User: What surface of the target does this binder cover? The target is ClpS, the ATP-dependent Clp protease adapter protein, from the Sinorhizobium/Ensifer group.

Target sequence: MSDNEVAPKRKTRVKPKLERPRLYKVILVNDDYTPRDFVVMVLKAIFRMSEEAGYRVMMTAHKLGTSVVVVCARDIAETKAKEATDLGKEAGFPLMFTTEPEE

Starting 72-residue minibinder: GFNGPENLFVRLPGVFPSEDDLLERVDEVFEEFGIDPDDATVYYYKEYNASFVKFNNPDLEDDFDDIKEALQ

Here is the predicted structure of the unmutated complex.
């Protein structure tokens, strides 16, 4: 069984297991108490967005409840989400950035 | 949606090499407008080039556009 009766050897054509790092979304969560300009400032400072891009991301969360800020490696996503959330907390706002896997 | 009052904070543009440079700029404006430093909190995030002032005194609302322009 197993042996050489199988005409071609079992091809060890390993489908390459391409080990891609699992990517994570950073998500801006809407609230009713954070000023719009503050949200845009955080997006520019921590996520390096232009003013226009930051405004669009902010307005998406403002209108729809959440907005995807960036998709990146897990450690970067978690670090930036925490830094942005902490900046809002230090300024006295309930601003929240979360992470979730990209599927 | 995001509805916090926009006149509670001002981002200062540019790069401040140290906290002392930022505070010097802020102190000049606070002296010009008679702002009590205890009515504000200054934030300095050098690694992000993010510097801003948050005001805790709503009486500044009438002067805020001028204060913002002077800080920026």
């Amino acid at each position: 069984m197993s042996d050489n009766e199988v005409a071609p050897k079992r091809k060890t054509r390993v489908k390459p297991k391409l080990e891609r790092p699992r990517l994570y979304k950073v998500i801006l969560v809407n609230d009713d108490y954070t000023p719009r300009d503050f949200v845009v400032m955080v997006l520019k400072a921590i996520f390096r967005m232009s003013e226009e891009a930051g405004y669009r991301v902010m307005m998406t969360a403002h209108k729809l409840g959440t907005s995807v800020v960036v998709v990146c490696a897990r450690d970067i996503a978690e670090t930036k989400a925490k830094e942005a959330t902490d900046l809002g907390k230090e300024a006295g706002f309930p601003l929240m950035f979360t992470t979730e896997p990209e599927e | 949606g995001f509805n916090g009052p926009e006149n509670l904070f001002v981002r200062l543009p540019g790069v401040f090499p140290s906290e002392d440079d930022l505070l010097e700029r802020v102190d000049e404006v606070f002296e010009e407008f008679g702002i009590d430093p205890d009515d504000a909190t200054v934030y300095y995030y050098k690694e992000y080039n993010a510097s801003f002032v948050k005001f805790n005194n709503p009486d500044l609302e009438d002067d805020f556009d001028d204060i913002k322009e002077a800080l920026q």

Model: It covers a pocket lined by target residues including Leu28, Asn30, Val39 and His62, which holds the binder's Phe2. The binder's strands lie across a neighboring, mostly hydrophobic patch around the target's Phe38, Met41 and Ala91. All structures and binding effects here are computed predictions, not experimental measurements.

User: Take swapped residues to be the binder's, and call the best design so far the template. What does histidine in place of Tyr43 do?

Model: Tyr43, on the second strand, rests against the target's Glu90 and Ala91. Predicted binding is essentially unchanged, so the template stays. Histidine keeps the Glu90 contact, which suggests a smaller ring is adequate here.

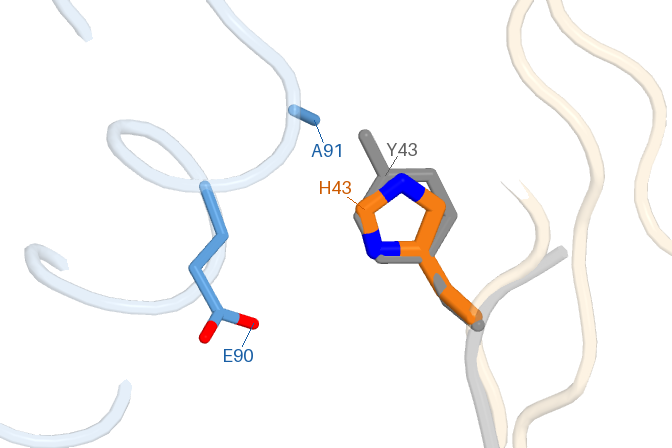
Histidine in place of Tyr43 near target Glu90 and Ala91, with the old side chain gray, the new one orange and target residues blue. The close-ups each come from a single predicted structure, whose polar contacts are dashed; the text goes by what most predictions agree on, which may be fewer bonds.

User: How about valine in place of Ala50 with isoleucine in place of Lys54?

Model: Both sit on the third strand. Ala50 grazes the target's Met41 and Ala45, and Lys54 hydrogen-bonds to its Ala91 backbone. The variant comes out ahead in the prediction and becomes the template. Val50 meets target Met41 and Ile54 meets target Phe93. Added hydrophobic contact may outweigh the lost hydrogen bond, though neither swap can be credited alone.

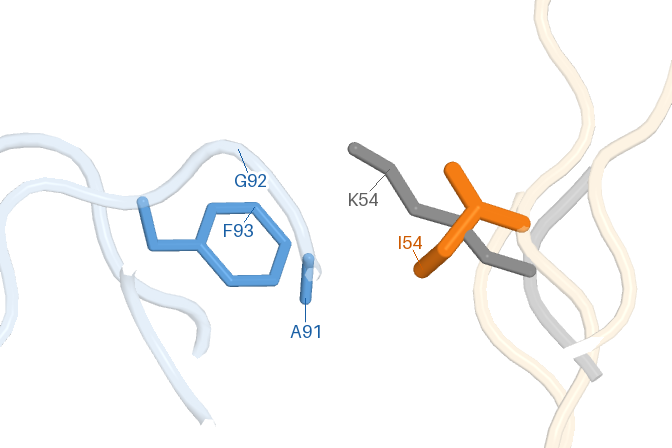
Isoleucine in place of Lys54, with target Ala91, Gly92 and Phe93.

User: And methionine in place of Gly4 with tryptophan in place of Phe52?

Model: Gly4, in the opening loop, pairs its backbone with that of target Thr34. Phe52, on the third strand, lies against target Phe38, Met41, Leu87 and Ala91. The calculation strongly disfavors this pair, and it is dropped. No reliable bound arrangement emerges, so crowding by either larger side chain is only a guess.

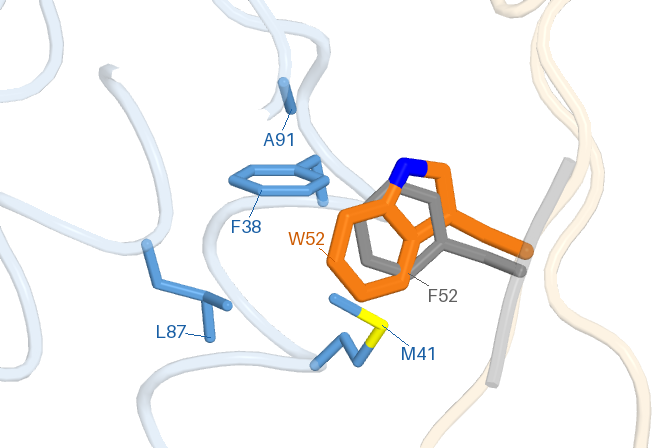
Tryptophan in place of Phe52, with target Phe38, Met41, Leu87 and Ala91.

User: What happens with glutamate in place of Arg11?

Model: Arg11, on the first strand, touches the target's Met41 and sits near its positively charged Lys44. The swap is predicted to boost binding and joins the template. Glutamate keeps the Met41 contact without a salt bridge appearing, so relief of charge repulsion is the likely reason.

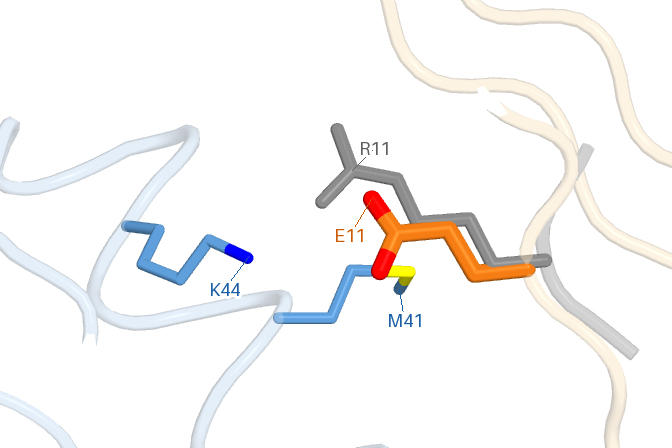
Glutamate in place of Arg11, with target Met41 and Lys44.

User: What about asparagine in place of Tyr43?

Model: In this template, Tyr43 touches target Glu90 and Ala91 and hydrogen-bonds to the Glu90 backbone. The variant is less likely to bind, by the model, so tyrosine stays. Asparagine hardly reaches Glu90. Since histidine is tolerated, a ring's reach and flat surface may be what counts.

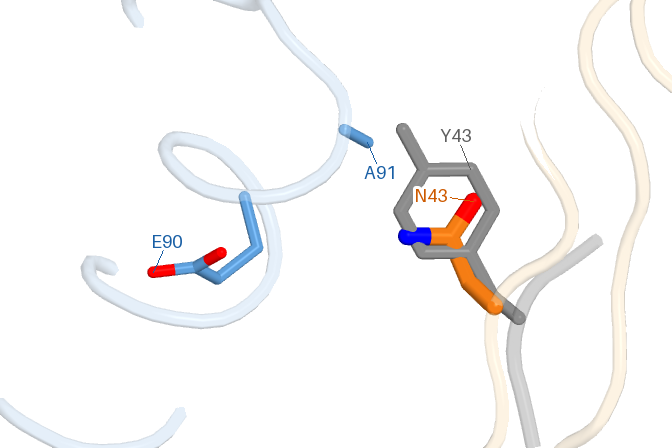
Asparagine in place of Tyr43, with target Glu90 and Ala91.

User: And glutamine in place of Gly1 with leucine in place of Phe2?

Model: Gly1's backbone hydrogen-bonds to target Asp32. Phe2 fills the pocket, its backbone bonding to target Asn30, Asp31, Arg36 and His62. The prediction comes out about level, and the template is unchanged. Gln1 leans on target Arg36, while Leu2 only brushes target Asp32. The contacts do not explain why leaving the pocket costs so little.

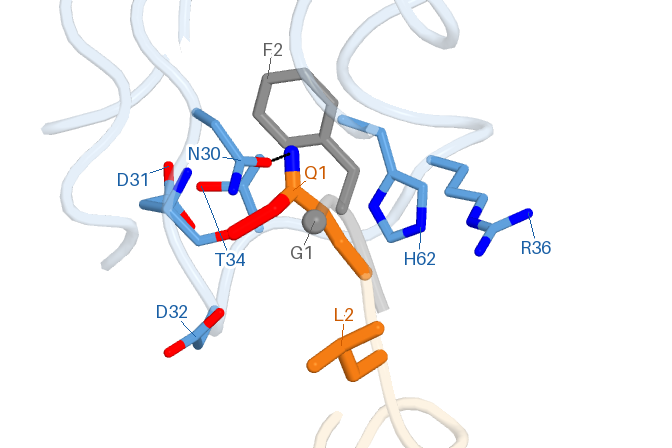
Leucine in place of Phe2 and glutamine in place of Gly1 near target Asp32, Arg36 and His62, with the old binder overlaid on the new pose.

User: What of isoleucine in place of Tyr48 with methionine in place of Val50?

Model: Tyr48, in a loop, contacts target Ile46, and Val50 contacts target Met41. This variant falls far behind in the prediction and is set aside. The model cannot place it with confidence, leaving the cause, and the swap responsible, unclear.

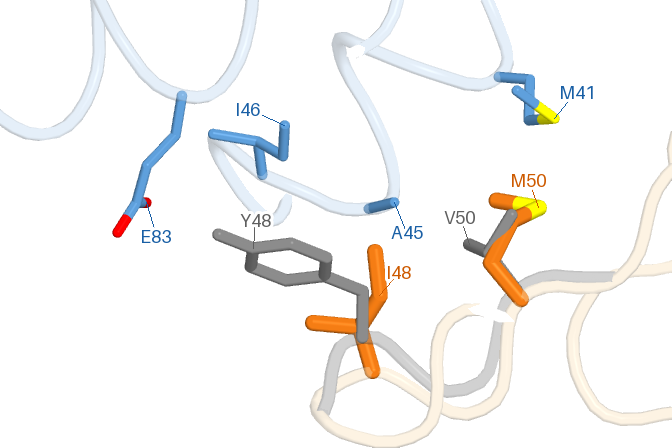
Isoleucine in place of Tyr48 and methionine in place of Val50, overlaid on the earlier pose near target Met41, Ala45, Ile46 and Glu83.

User: How does lysine in place of Phe52 fare?

Model: Phe52 sits against target Phe38, Met41 and Ala91. The swap is predicted to destabilize the complex greatly and is not kept. Of those partners lysine retains only Met41, and it lies near the like-charged target Lys44. The binder's Phe9 also loses its packing. A charge probably suits this greasy patch poorly, even though binder Glu11 gains a salt bridge to Lys44.

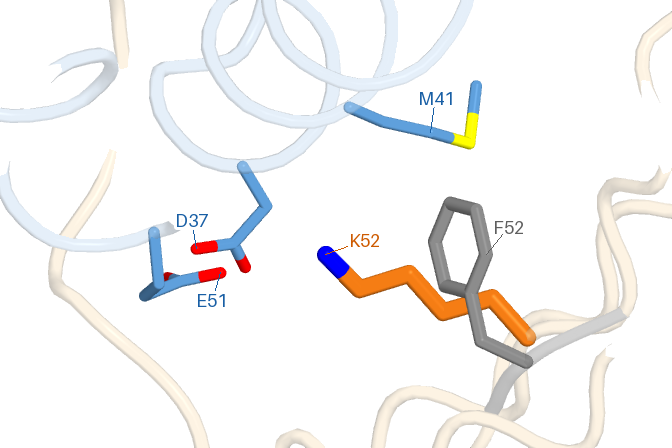
Lysine in place of Phe52 near target Asp37, Met41 and Glu51, with the old binder overlaid on the new pose.

User: And aspartate in place of Glu6 with histidine in place of Phe9?

Model: Glu6, in the opening loop, lies along target Pro35, Arg36 and Asp37, hydrogen-bonding to the backbone there. Phe9, on the first strand, covers target Asp37, Phe38 and Met41. The calculation disfavors the pair, so the template stands. The binder shifts: Asp6 forms a salt bridge with target Arg36, and His9 hydrogen-bonds to target Asp37 and Glu51. These polar gains apparently fail to repay hydrophobic contacts lost at binder positions 9, 50 and 52.

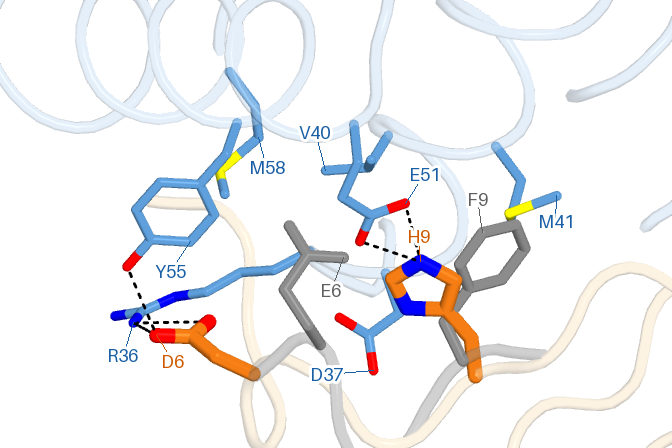
Histidine in place of Phe9 and aspartate in place of Glu6 near target Arg36, Asp37, Met41 and Glu51, with the old binder overlaid on the new pose.

User: What about lysine in place of Asn3 with lysine in place of Glu19?

Model: Asn3 skims the pocket's rim, while Glu19, on the first helix, has no lasting target contact. This variant is more likely to bind, by the model, and both swaps carry forward. Lys3 rests on target Asp32 and Tyr33 and pairs backbones with Thr34 and Arg36. The binder's Asn7 and Phe9 now reach target Pro35, and its Lys68 forms a salt bridge with target Asp37. Lys19 makes no steady contact, so Lys3 seems the likelier contributor, but it is not tested alone.

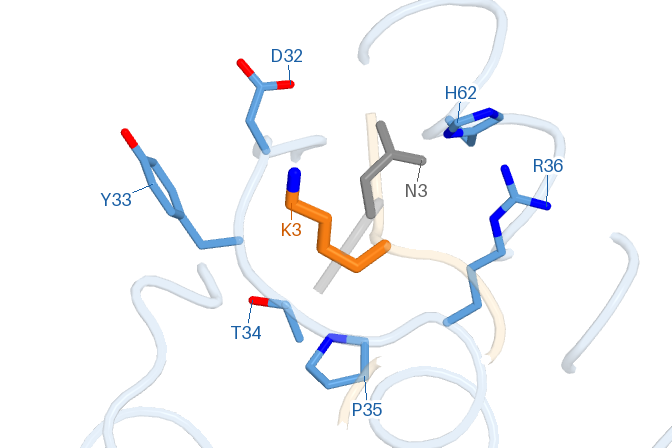
Lysine in place of Asn3, with target Asp32, Tyr33, Thr34 and Arg36.

User: What does alanine in place of Glu69 do?

Model: Glu69, on the second helix, has no stable partner on the target. The calculation is indifferent, and glutamate stays. Alanine finds no partner either, consistent with a position outside the interface.

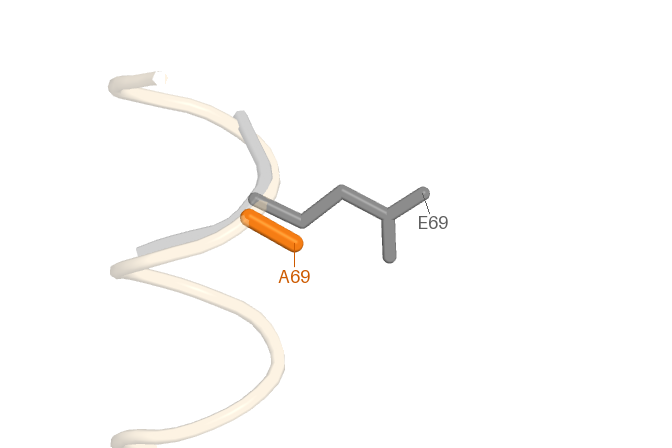
Alanine in place of Glu69, with no target residue near enough to draw.

User: And alanine in place of Asn7?

Model: Asn7, in the opening loop, touches target Pro35. The calculation favors the swap, which enters the template. Alanine keeps that contact, and its small nonpolar methyl may suit the proline ring better than a polar amide does.

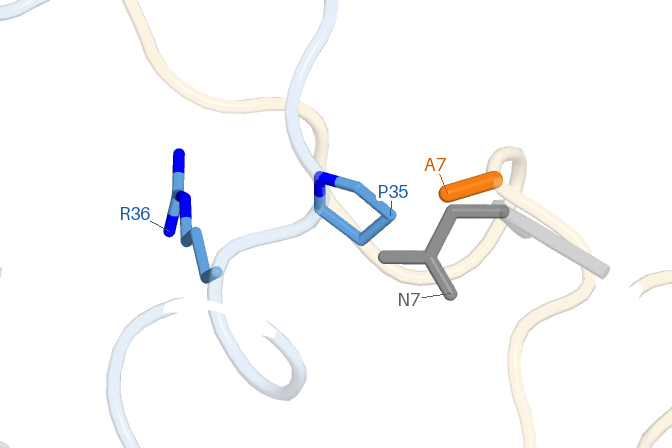
Alanine in place of Asn7, with target Pro35 and Arg36.

User: How about glutamate in place of Phe9 with glutamate in place of Lys68?

Model: Phe9 spans target Pro35, Asp37, Phe38 and Met41, and Lys68 pairs with that same Asp37. The swaps are predicted to diminish binding sharply and are discarded. The binder moves, with Glu9 reaching target Arg36, His62 and Lys63, and Glu68 left unpartnered. Both new acids may be repelled by Asp37, and the lost ring could add to the cost.

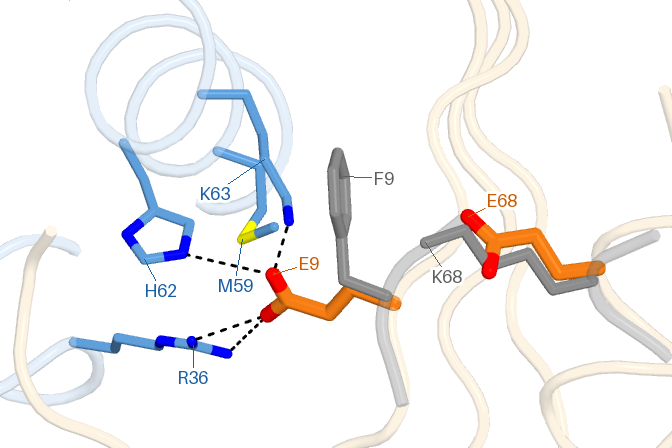
Glutamate in place of both Phe9 and Lys68, with target Arg36, His62 and Lys63 and the old binder overlaid on the new pose.

User: What happens with leucine in place of Ala7?

Model: Ala7 sits against target Pro35. By the model, this variant is far less likely to bind, so alanine remains. Leucine still touches Pro35, and binder Ile54 gains target Ala91, so the contacts offer no explanation. The loop may have little room for bulk.

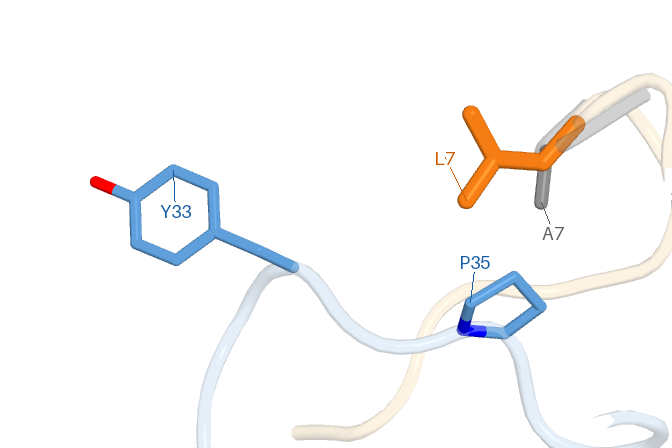
Leucine in place of Ala7, with target Tyr33 and Pro35.

User: And tryptophan in place of Phe52 with methionine in place of Ile54?

Model: Phe52 contacts target Phe38, Met41 and Ala91, and Ile54 contacts target Phe93. The pair comes out behind in the prediction and is not adopted. Those contacts all persist, Trp52 adds target Leu87, and binder Glu11 pairs with target Lys44. Nothing there accounts for the decline, and more contact need not mean a better fit.

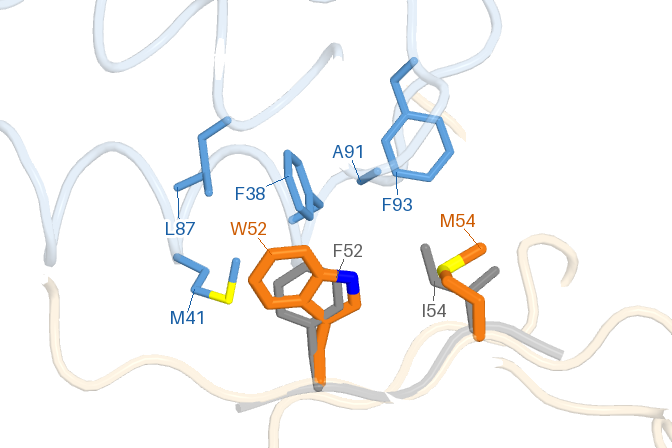
Tryptophan in place of Phe52 and methionine in place of Ile54, with target Phe38, Met41, Leu87, Ala91 and Phe93.

User: What of tryptophan in place of Glu11 with tryptophan in place of Val50?

Model: Both old residues touch target Met41. The variant is predicted to destabilize the complex severely, and the template holds. Both tryptophans keep Met41, and Trp50 also reaches target Phe38, Val42 and Leu87, but binder Lys68 loses its salt bridge. The bulky rings may change how the binder seats.

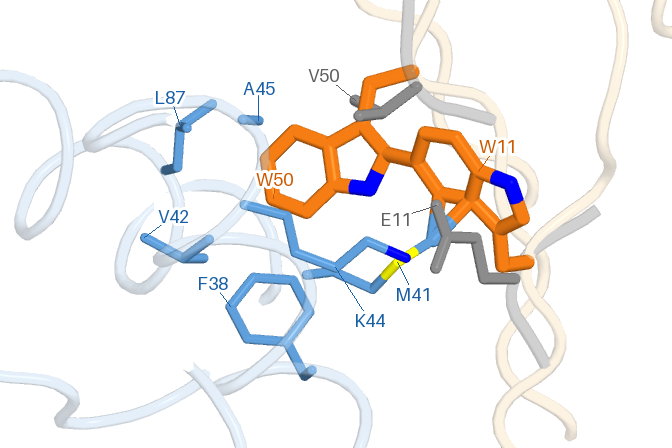
Tryptophan in place of both Val50 and Glu11, with target Phe38, Met41, Val42, Lys44 and Leu87.

User: And methionine in place of Phe2 with histidine in place of Lys68?

Model: Phe2 occupies the pocket, and Lys68 pairs with target Asp37. The swaps are predicted to diminish binding, so neither is kept. Met2 stays in the pocket but loses target Met58, Ala61 and His62. The salt bridge disappears, as does binder Gly1's bond to target Asp32. Either swap could be responsible, and the level result with Leu2 cautions against blaming the pocket alone.

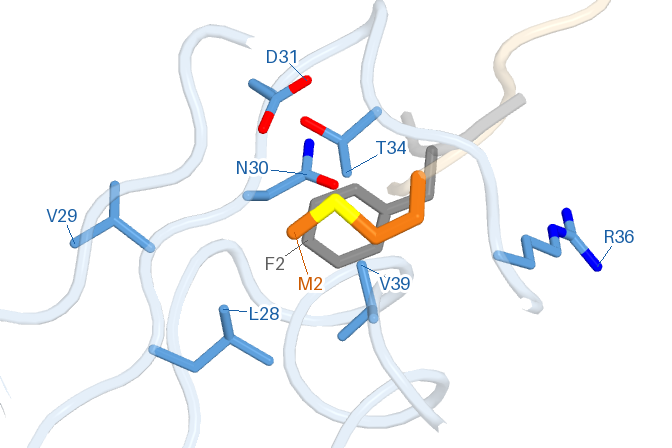
Methionine in place of Phe2, with target Leu28, Asn30, Asp31, Thr34, Arg36 and Val39.

User: Which design is best overall?

Model: The current template, which carries Lys3, Ala7, Glu11, Lys19, Val50 and Ile54. It comes out far ahead of the start in the prediction, with a confidently modelled interface.

Final sequence: GFKGPEALFVELPGVFPSKDDLLERVDEVFEEFGIDPDDATVYYYKEYNVSFVIFNNPDLEDDFDDIKEALQ

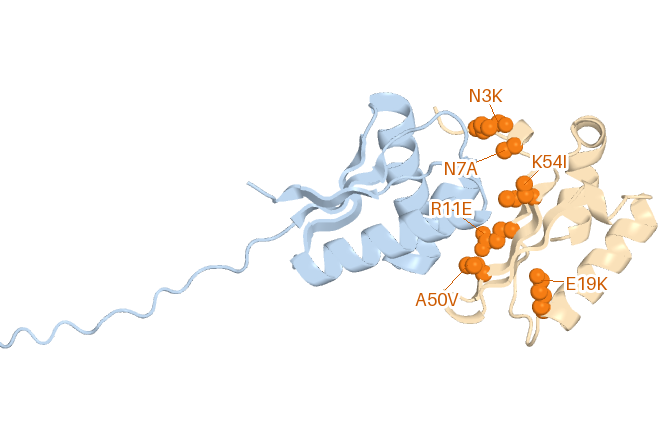
The whole final complex, with the target pale blue, the binder pale orange and side chains that differ from the start as orange spheres.

User: So what does this target want from a binder?

Model: The predictions favor an opening loop whose backbone hydrogen-bonds along the pocket's rim, with Lys3 against target Tyr33 and a small Ala7 against target Pro35. The binder's Phe2 fills the pocket, although one variant gives up those contacts at no clear cost.

On the binder's strands, they favor Phe9 and Phe52 over target Phe38 and Met41, flanked by the compact hydrophobics Val50 and Ile54, with a ring at position 43. They also favor complementary charges: binder Glu11 near target Lys44, and binder Lys68 against target Asp37.

They disfavor leucine at binder position 7, asparagine at 43 and lysine at 52. On the less certain evidence of paired swaps, they also argue against polar residues at 9 and bulkier ones at 50 or 52.